# Redesigning a minibinder against a gp53-like domain

The target was a gp53-like domain-containing protein from Enterobacteriaceae.

Target sequence: MSSFQSSASTSGYACLPSGIIFQWGLLTSSSKYNFNFPVVFPNKVFILIGMAHTTDTADVSFFSMVNGYAKNNSSAYLASVKVVQGDSQYHDRSIMWLAIGC

Starting binder: MSPQLAIAIKTLIKIIELMVKLFGSSPSSKRFYRLFFANAIQNLSPEERKEARKVLDRFMKKL

Backbone model:
Amino acid sequence: MSSFQSSASTSGYACLPSGIIFQWGLLTSSSKYNFNFPVVFPNKVFILIGMAHTTDTADVSFFSMVNGYAKNNSSAYLASVKVVQGDSQYHDRSIMWLAIGC
Amino acid sequence: MSPQLAIAIKTLIKIIELMVKLFGSSPSSKRFYRLFFANAIQNLSPEERKEARKVLDRFMKKL
């Protein structure tokens, strides 16, 4: 294995020999997040996902969705949205996120 | 599609496969997986999204 770069923590990245870069993190204390990736994707962001990270007791009357997108190769927007019976509004949730690109 | 993009899409499919194992493949769950996938690939071009959706469709047919 010739080379491999990574930063293992609650936010970090891993660069594979193929040129694929995985980046991840945790966003806290808001409903809407503008944030920078740990490293800049040199070429393109392929995939960005987020999952609401909650410590609350489950409530079957609503669920959380995470929406967002990469603004550019160095930054992204993610937001947590509470959805109740087809209605929606922003609500504070931590978001665990994963970005994949090259 | 490029080799790098193919790897990224395969990874996303593996994540959805794990969700299926944990939460099942009811009609409501399948709707969620499709929305999750669509959101995850928003940054791709229209052509790339079309190719990625073919991969998802093949996976979803197995459910």
């Amino acid at each position: 294995m010739s080379s491999f770069q990574s930063s293992a923590s609650t936010s970090g990245y891993a660069c594979l020999p193929s040129g694929i870069i995985f980046q991840w993190g945790l966003l806290t204390s808001s409903s809407k997040y503008n944030f920078n990736f740990p490293v800049v994707f040199p070429n393109k962001v392929f995939i960005l996902i987020g999952m609401a990270h909650t410590t609350d007791t489950a409530d079957v009357s609503f669920f959380s969705m995470v929406n967002g997108y990469a603004k550019n190769n160095s930054s992204a927007y993610l937001a947590s949205v509470k959805v109740v019976q087809g209605d929606s509004q922003y609500h504070d949730r931590s978001i665990m996120w994963l970005a994949i690109g090259c | 599609m490029s080799p790098q993009l193919a790897i990224a899409i395969k990874t996303l499919i593996k994540i959805i496969e794990l969700m299926v194992k944990l939460f099942g493949s009811s009609p409501s769950s399948k709707r969620f997986y499709r929305l999750f996938f669509a959101n995850a690939i928003q940054n791709l071009s229209p052509e790339e999204r079309k190719e990625a959706r073919k991969v998802l469709d093949r996976f979803m047919k197995k459910l």

All structures and binding outcomes here were computed, and experiments might tell a different story.

## Helix 2 and the target's loop

We began with S28K, in the binder's second helix, and computed binding went up. Neither serine nor lysine held a steady contact with the target, so the contacts offered no explanation. This variant became the baseline.

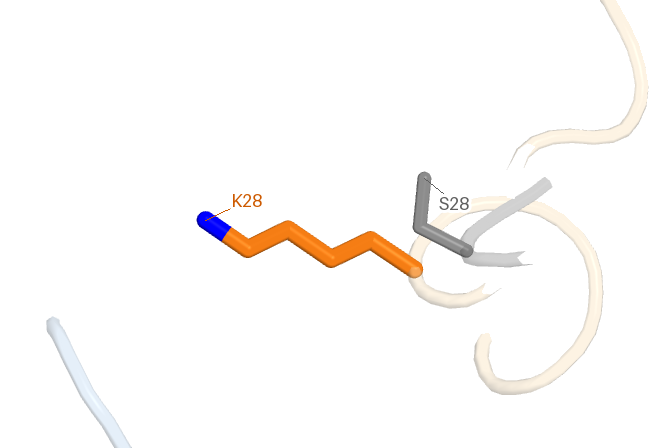
S28K, with no target residue near enough to draw; close-ups show the old side chain in gray, the new in orange and target residues in blue. Each close-up shows one of several predicted models, with close polar atoms joined by dashes; the text follows the consensus of the predictions, so the two can differ.

F32K, in the same helix, was predicted to bind far more tightly. Phenylalanine had rested against the target's Met65, whereas lysine lay along Val60 and Ser61. The binder's Met19 and Phe23 also gained contact with target Phe63, although Met19 left target Met51 and binder Gln4 left target Ile20. A flexible, positive side chain may suit this loop, which carries the acidic Asp56 and Asp59. We carried Lys32 forward.

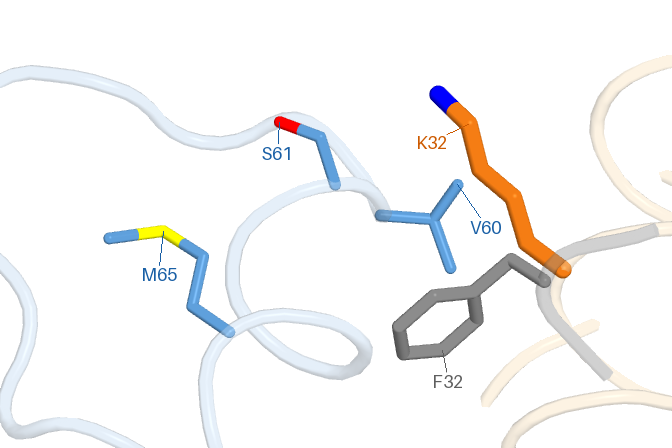
F32K beside target Val60, Ser61 and Met65.

## Helix 3 and the target's Lys44

With E48H, in the third helix, computed binding fell sharply. Glutamate had formed a salt bridge with the target's Lys44, while histidine found no lasting partner. Some hydrophobic contacts went too, including binder Ala8 with target Ile100.

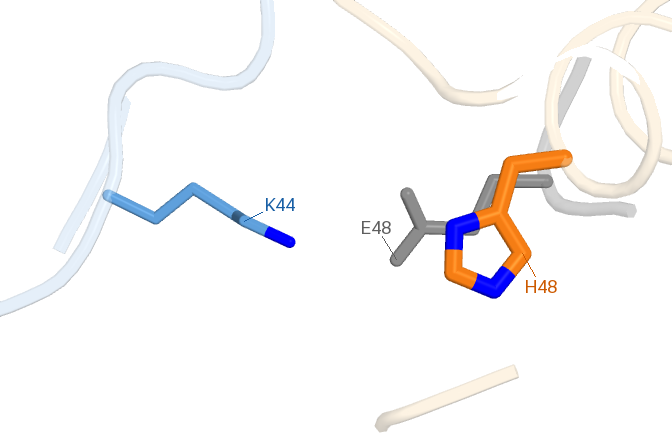
E48H beside target Lys44.

E48S was also a poorer predicted binder, though by less. Serine, short and neutral, likewise gave up the salt bridge, and a new one between binder Lys32 and target Asp59 did not compensate. Both results suggested that a negative charge mattered here, so Glu48 stayed.

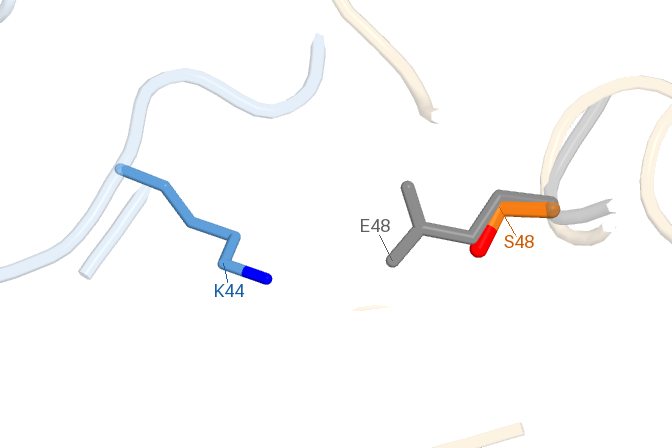
E48S beside target Lys44.

## Along helices 1 and 2

I41T, near the end of helix 2, left computed binding about where it was. Isoleucine had only grazed the target's Phe46 and Ile47, and the more polar threonine did the same.

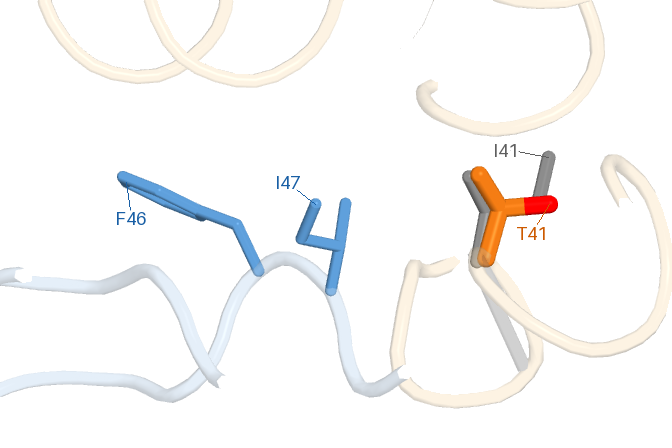
I41T near target Phe46 and Ile47.

I41V made no real difference to the prediction either. Valine kept the same glancing contact, suggesting that this position contributed little to the interface. The baseline retained isoleucine.

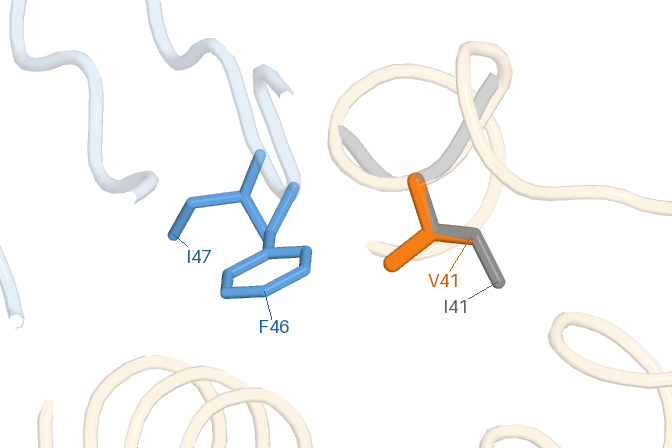
I41V near target Phe46 and Ile47.

N39Y made the design much less likely to bind, by the model. The helix 2 asparagine had hydrogen-bonded to the backbone of target Val66; tyrosine instead leaned against Asn67. A compact amide can satisfy an exposed backbone group, and the bulky ring was apparently a poor replacement. We kept Asn39.

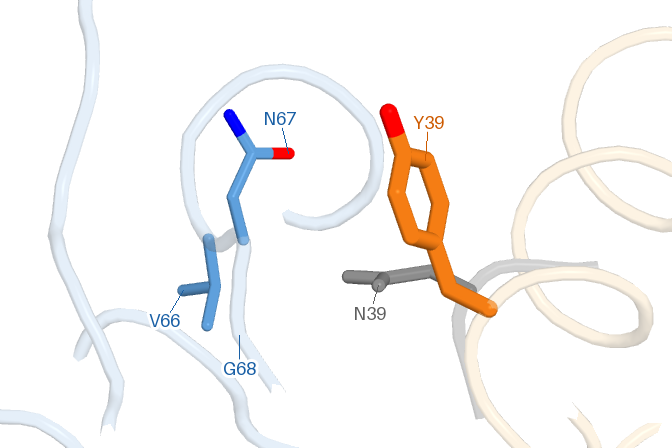
N39Y beside target Val66, Asn67 and Gly68.

Back at position 32, K32I was predicted to bind far more weakly. Isoleucine lost lysine's contacts with target Val60 and Ser61 and made no steady ones of its own. Binder Met19 and Phe23 also came away from target Phe63. Lysine had now outperformed two hydrophobic residues, perhaps through its reach and charge, and it stayed.

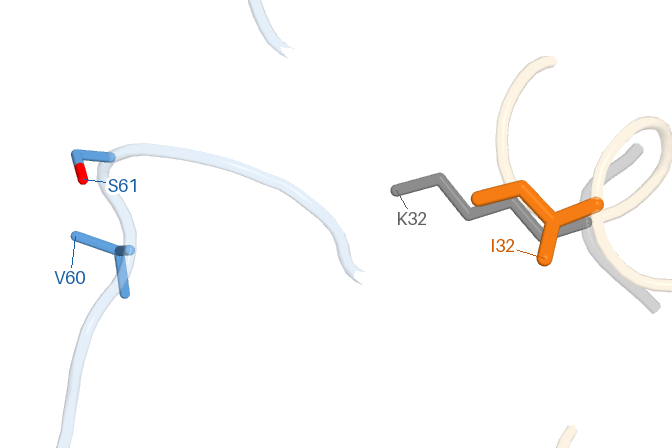
K32I near target Val60 and Ser61.

In helix 1, M19T produced a roughly equal predicted binder. Threonine preserved methionine's contact with target Phe63 and added Val60. Meanwhile, binder Lys32 paired with target Asp59, and binder Phe23 lost Phe63. A long side chain seemed dispensable here, but the baseline remained unchanged.

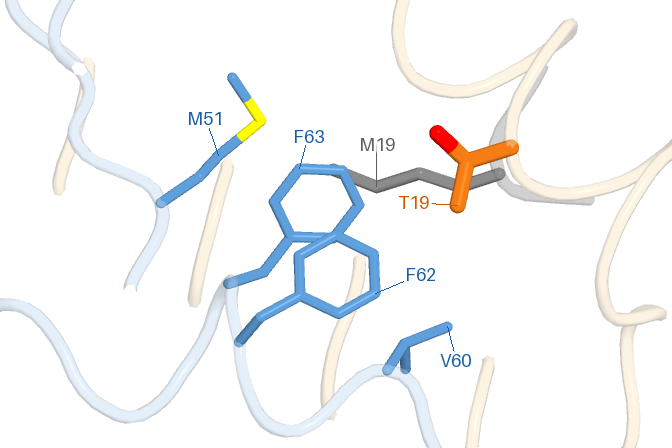
M19T among target Met51, Val60, Phe62 and Phe63.

## The connecting loop and the end of helix 1

N43V, in the loop after helix 2, sent computed binding steeply down. Asparagine had sat against target Ala70 and hydrogen-bonded to its backbone, something valine's side chain cannot do. That bond may have been an anchor, but the variant could not be placed reliably on the target, so its contacts were uncertain. Asn43 remained.

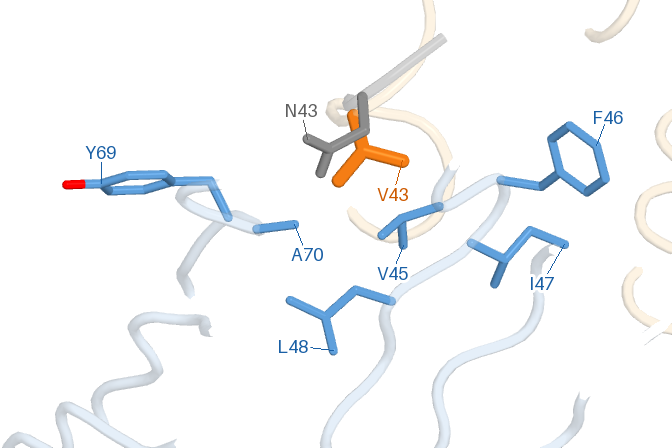
N43V with target Val45, Phe46, Ile47, Leu48, Tyr69 and Ala70.

For F23W, in helix 1, predicted binding held about level. Phenylalanine had touched target Val60, Phe62 and Phe63, while the larger tryptophan merely brushed Met51. Binder Met19 regained contact with that same methionine, possibly offsetting the loss. We did not adopt the substitution.

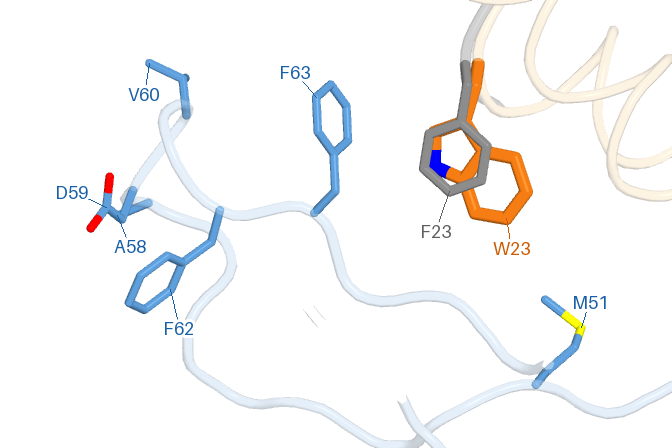
F23W with target Met51, Ala58, Asp59, Val60, Phe62 and Phe63.

S45E, in the connecting loop, scarcely moved computed binding. Serine had been at the fringe of target Lys44, and glutamate formed no steady contact despite its complementary charge. Being near a lysine did not guarantee a salt bridge, and Ser45 stayed.

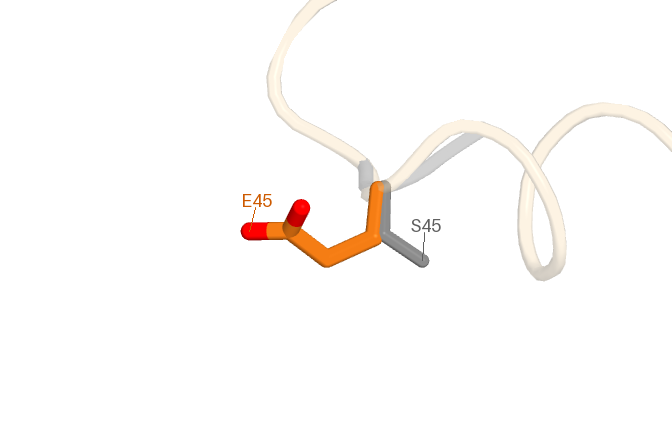
S45E, with no target residue near enough to draw.

## The hydrophobic face of the target's strands

F36T, in helix 2, was a better predicted binder. Phenylalanine had spanned target Ile49, Met51 and Phe63, whereas threonine touched only Ile49. Around it, binder Ile15 reached target Ile49, Met19 shifted from target Phe63 to Met51, and Lys28 hydrogen-bonded to the backbone of target Thr57. Binder Leu12 and Phe23 lost target Ile47 and Phe62, respectively. Removing the ring may have let the helices settle into a better fit. Thr36 joined Lys28 and Lys32 in the baseline.

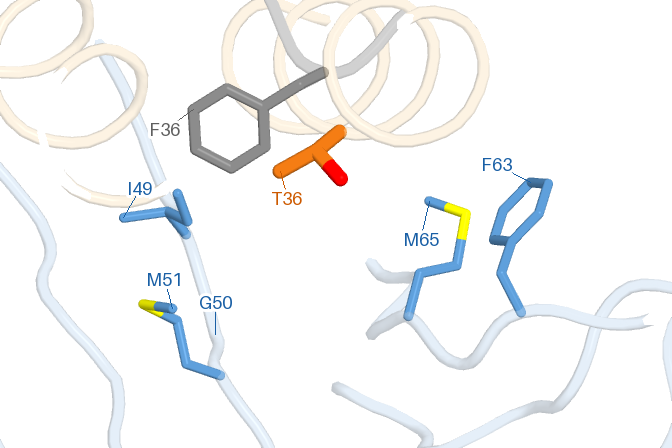
F36T among target Ile49, Gly50, Met51, Phe63 and Met65.

L12F, in helix 1, was far less likely to bind, by the model. Phenylalanine kept leucine's contact with target Ile49 and added Ile47. Yet along the helix, binder Gln4, Ile7 and Ile15 lost target Cys102, Ile20 and Ile49, respectively. The ring may have propped the helix away from the strands, and we retained Leu12.

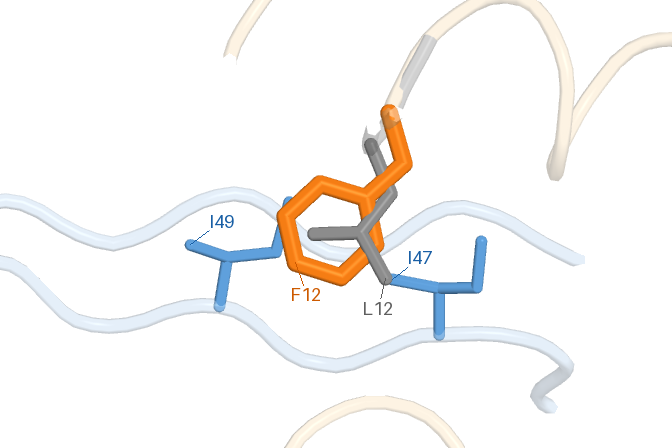
L12F beside target Ile47 and Ile49.

Computed binding went down with L5S, near the start of helix 1. Serine still touched target Phe46, but probably covered its ring less well than the larger, hydrophobic leucine. Binder Gln4 also lost target Cys102, and binder Gln42 lost target Tyr69, despite some new contacts elsewhere. Leu5 was kept.

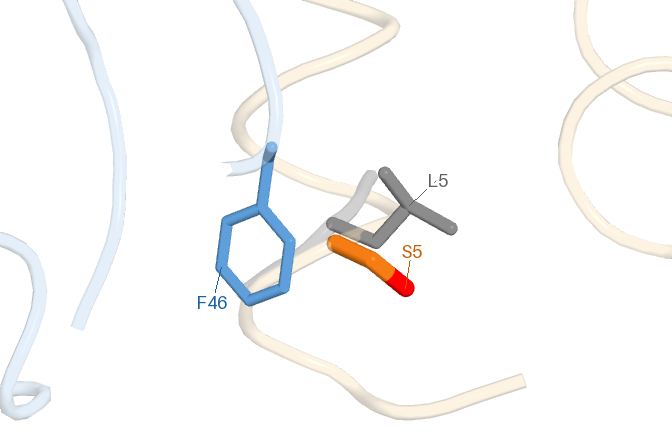
L5S beside target Phe46.

Next door, Q4L was predicted to bind about as tightly as the baseline. Leucine maintained glutamine's contacts with target Phe46 and Cys102, and replaced a hydrogen bond to the Ser18 backbone with simple packing against that residue. The exchange seemed roughly even, and glutamine stayed.

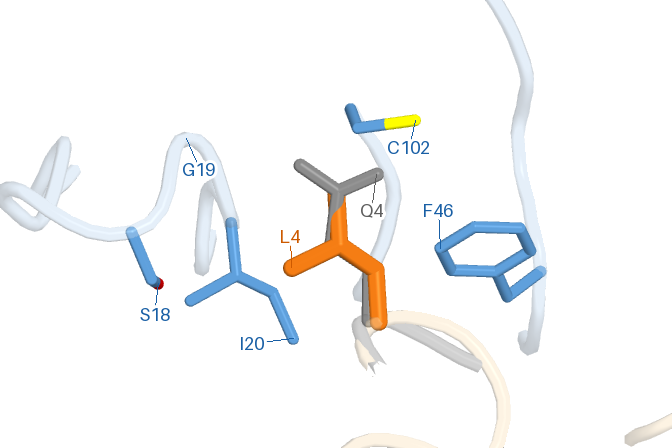
Q4L among target Ser18, Gly19, Ile20, Phe46 and Cys102.

## What the predictions favored

The best design was S28K+F32K+F36T, a far better predicted binder than the starting sequence, with a confidently modelled interface.

Final binder: MSPQLAIAIKTLIKIIELMVKLFGSSPKSKRKYRLTFANAIQNLSPEERKEARKVLDRFMKKL

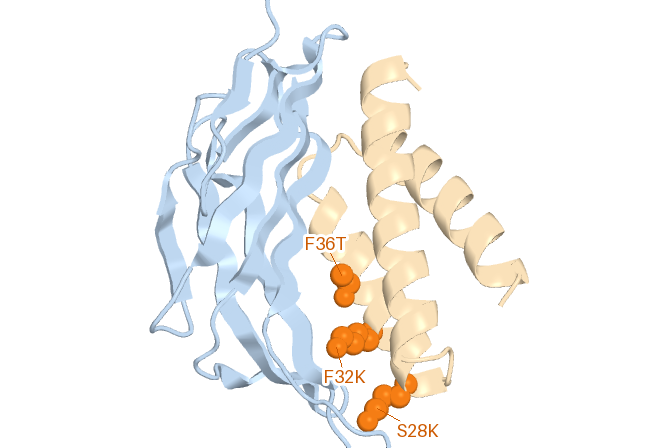
The final complex, with the target in pale blue, the binder in pale orange and the side chains that differ from the start as orange spheres.

On the target's hydrophobic strands, the predictions favored nonpolar side chains of moderate size. The binder's Leu5, Ala8 and Leu44 met target Phe46, its Leu12 and Ile15 met Ile49, and its Ile7 and Thr11 met Ile20 and Ile100, respectively. Size mattered in both directions: leucine beat serine at position 5, but phenylalanine lost to leucine at 12 and to threonine at 36.

At the target's loop, the model preferred lysines at binder positions 28 and 32. In the final complex, Lys28 hydrogen-bonded to the backbone of target Thr57, Val60 and Phe62. Lys32 formed a salt bridge with target Asp56, lay against Phe63 and bonded to the Ser64 backbone.

Around the connecting loop, the model favored polar anchors. Binder Asn39 and Gln42 bonded to the backbone of target Gly68, Asn43 to that of Ala70, and Glu48 paired with target Lys44. Binder Ala40 added a backbone-to-backbone bond with target Leu48, although neither position 40 nor 42 was varied. Positions 4, 19, 23, 41 and 45 tolerated the substitutions tried.

For this target, then, the predictions favored snug aliphatic packing, lysines facing the acidic loop and amides that reach exposed backbone. They argued against bulky rings at binder positions 12, 36 and 39, hydrophobic residues at 32 and 43, and losing the negative charge at 48.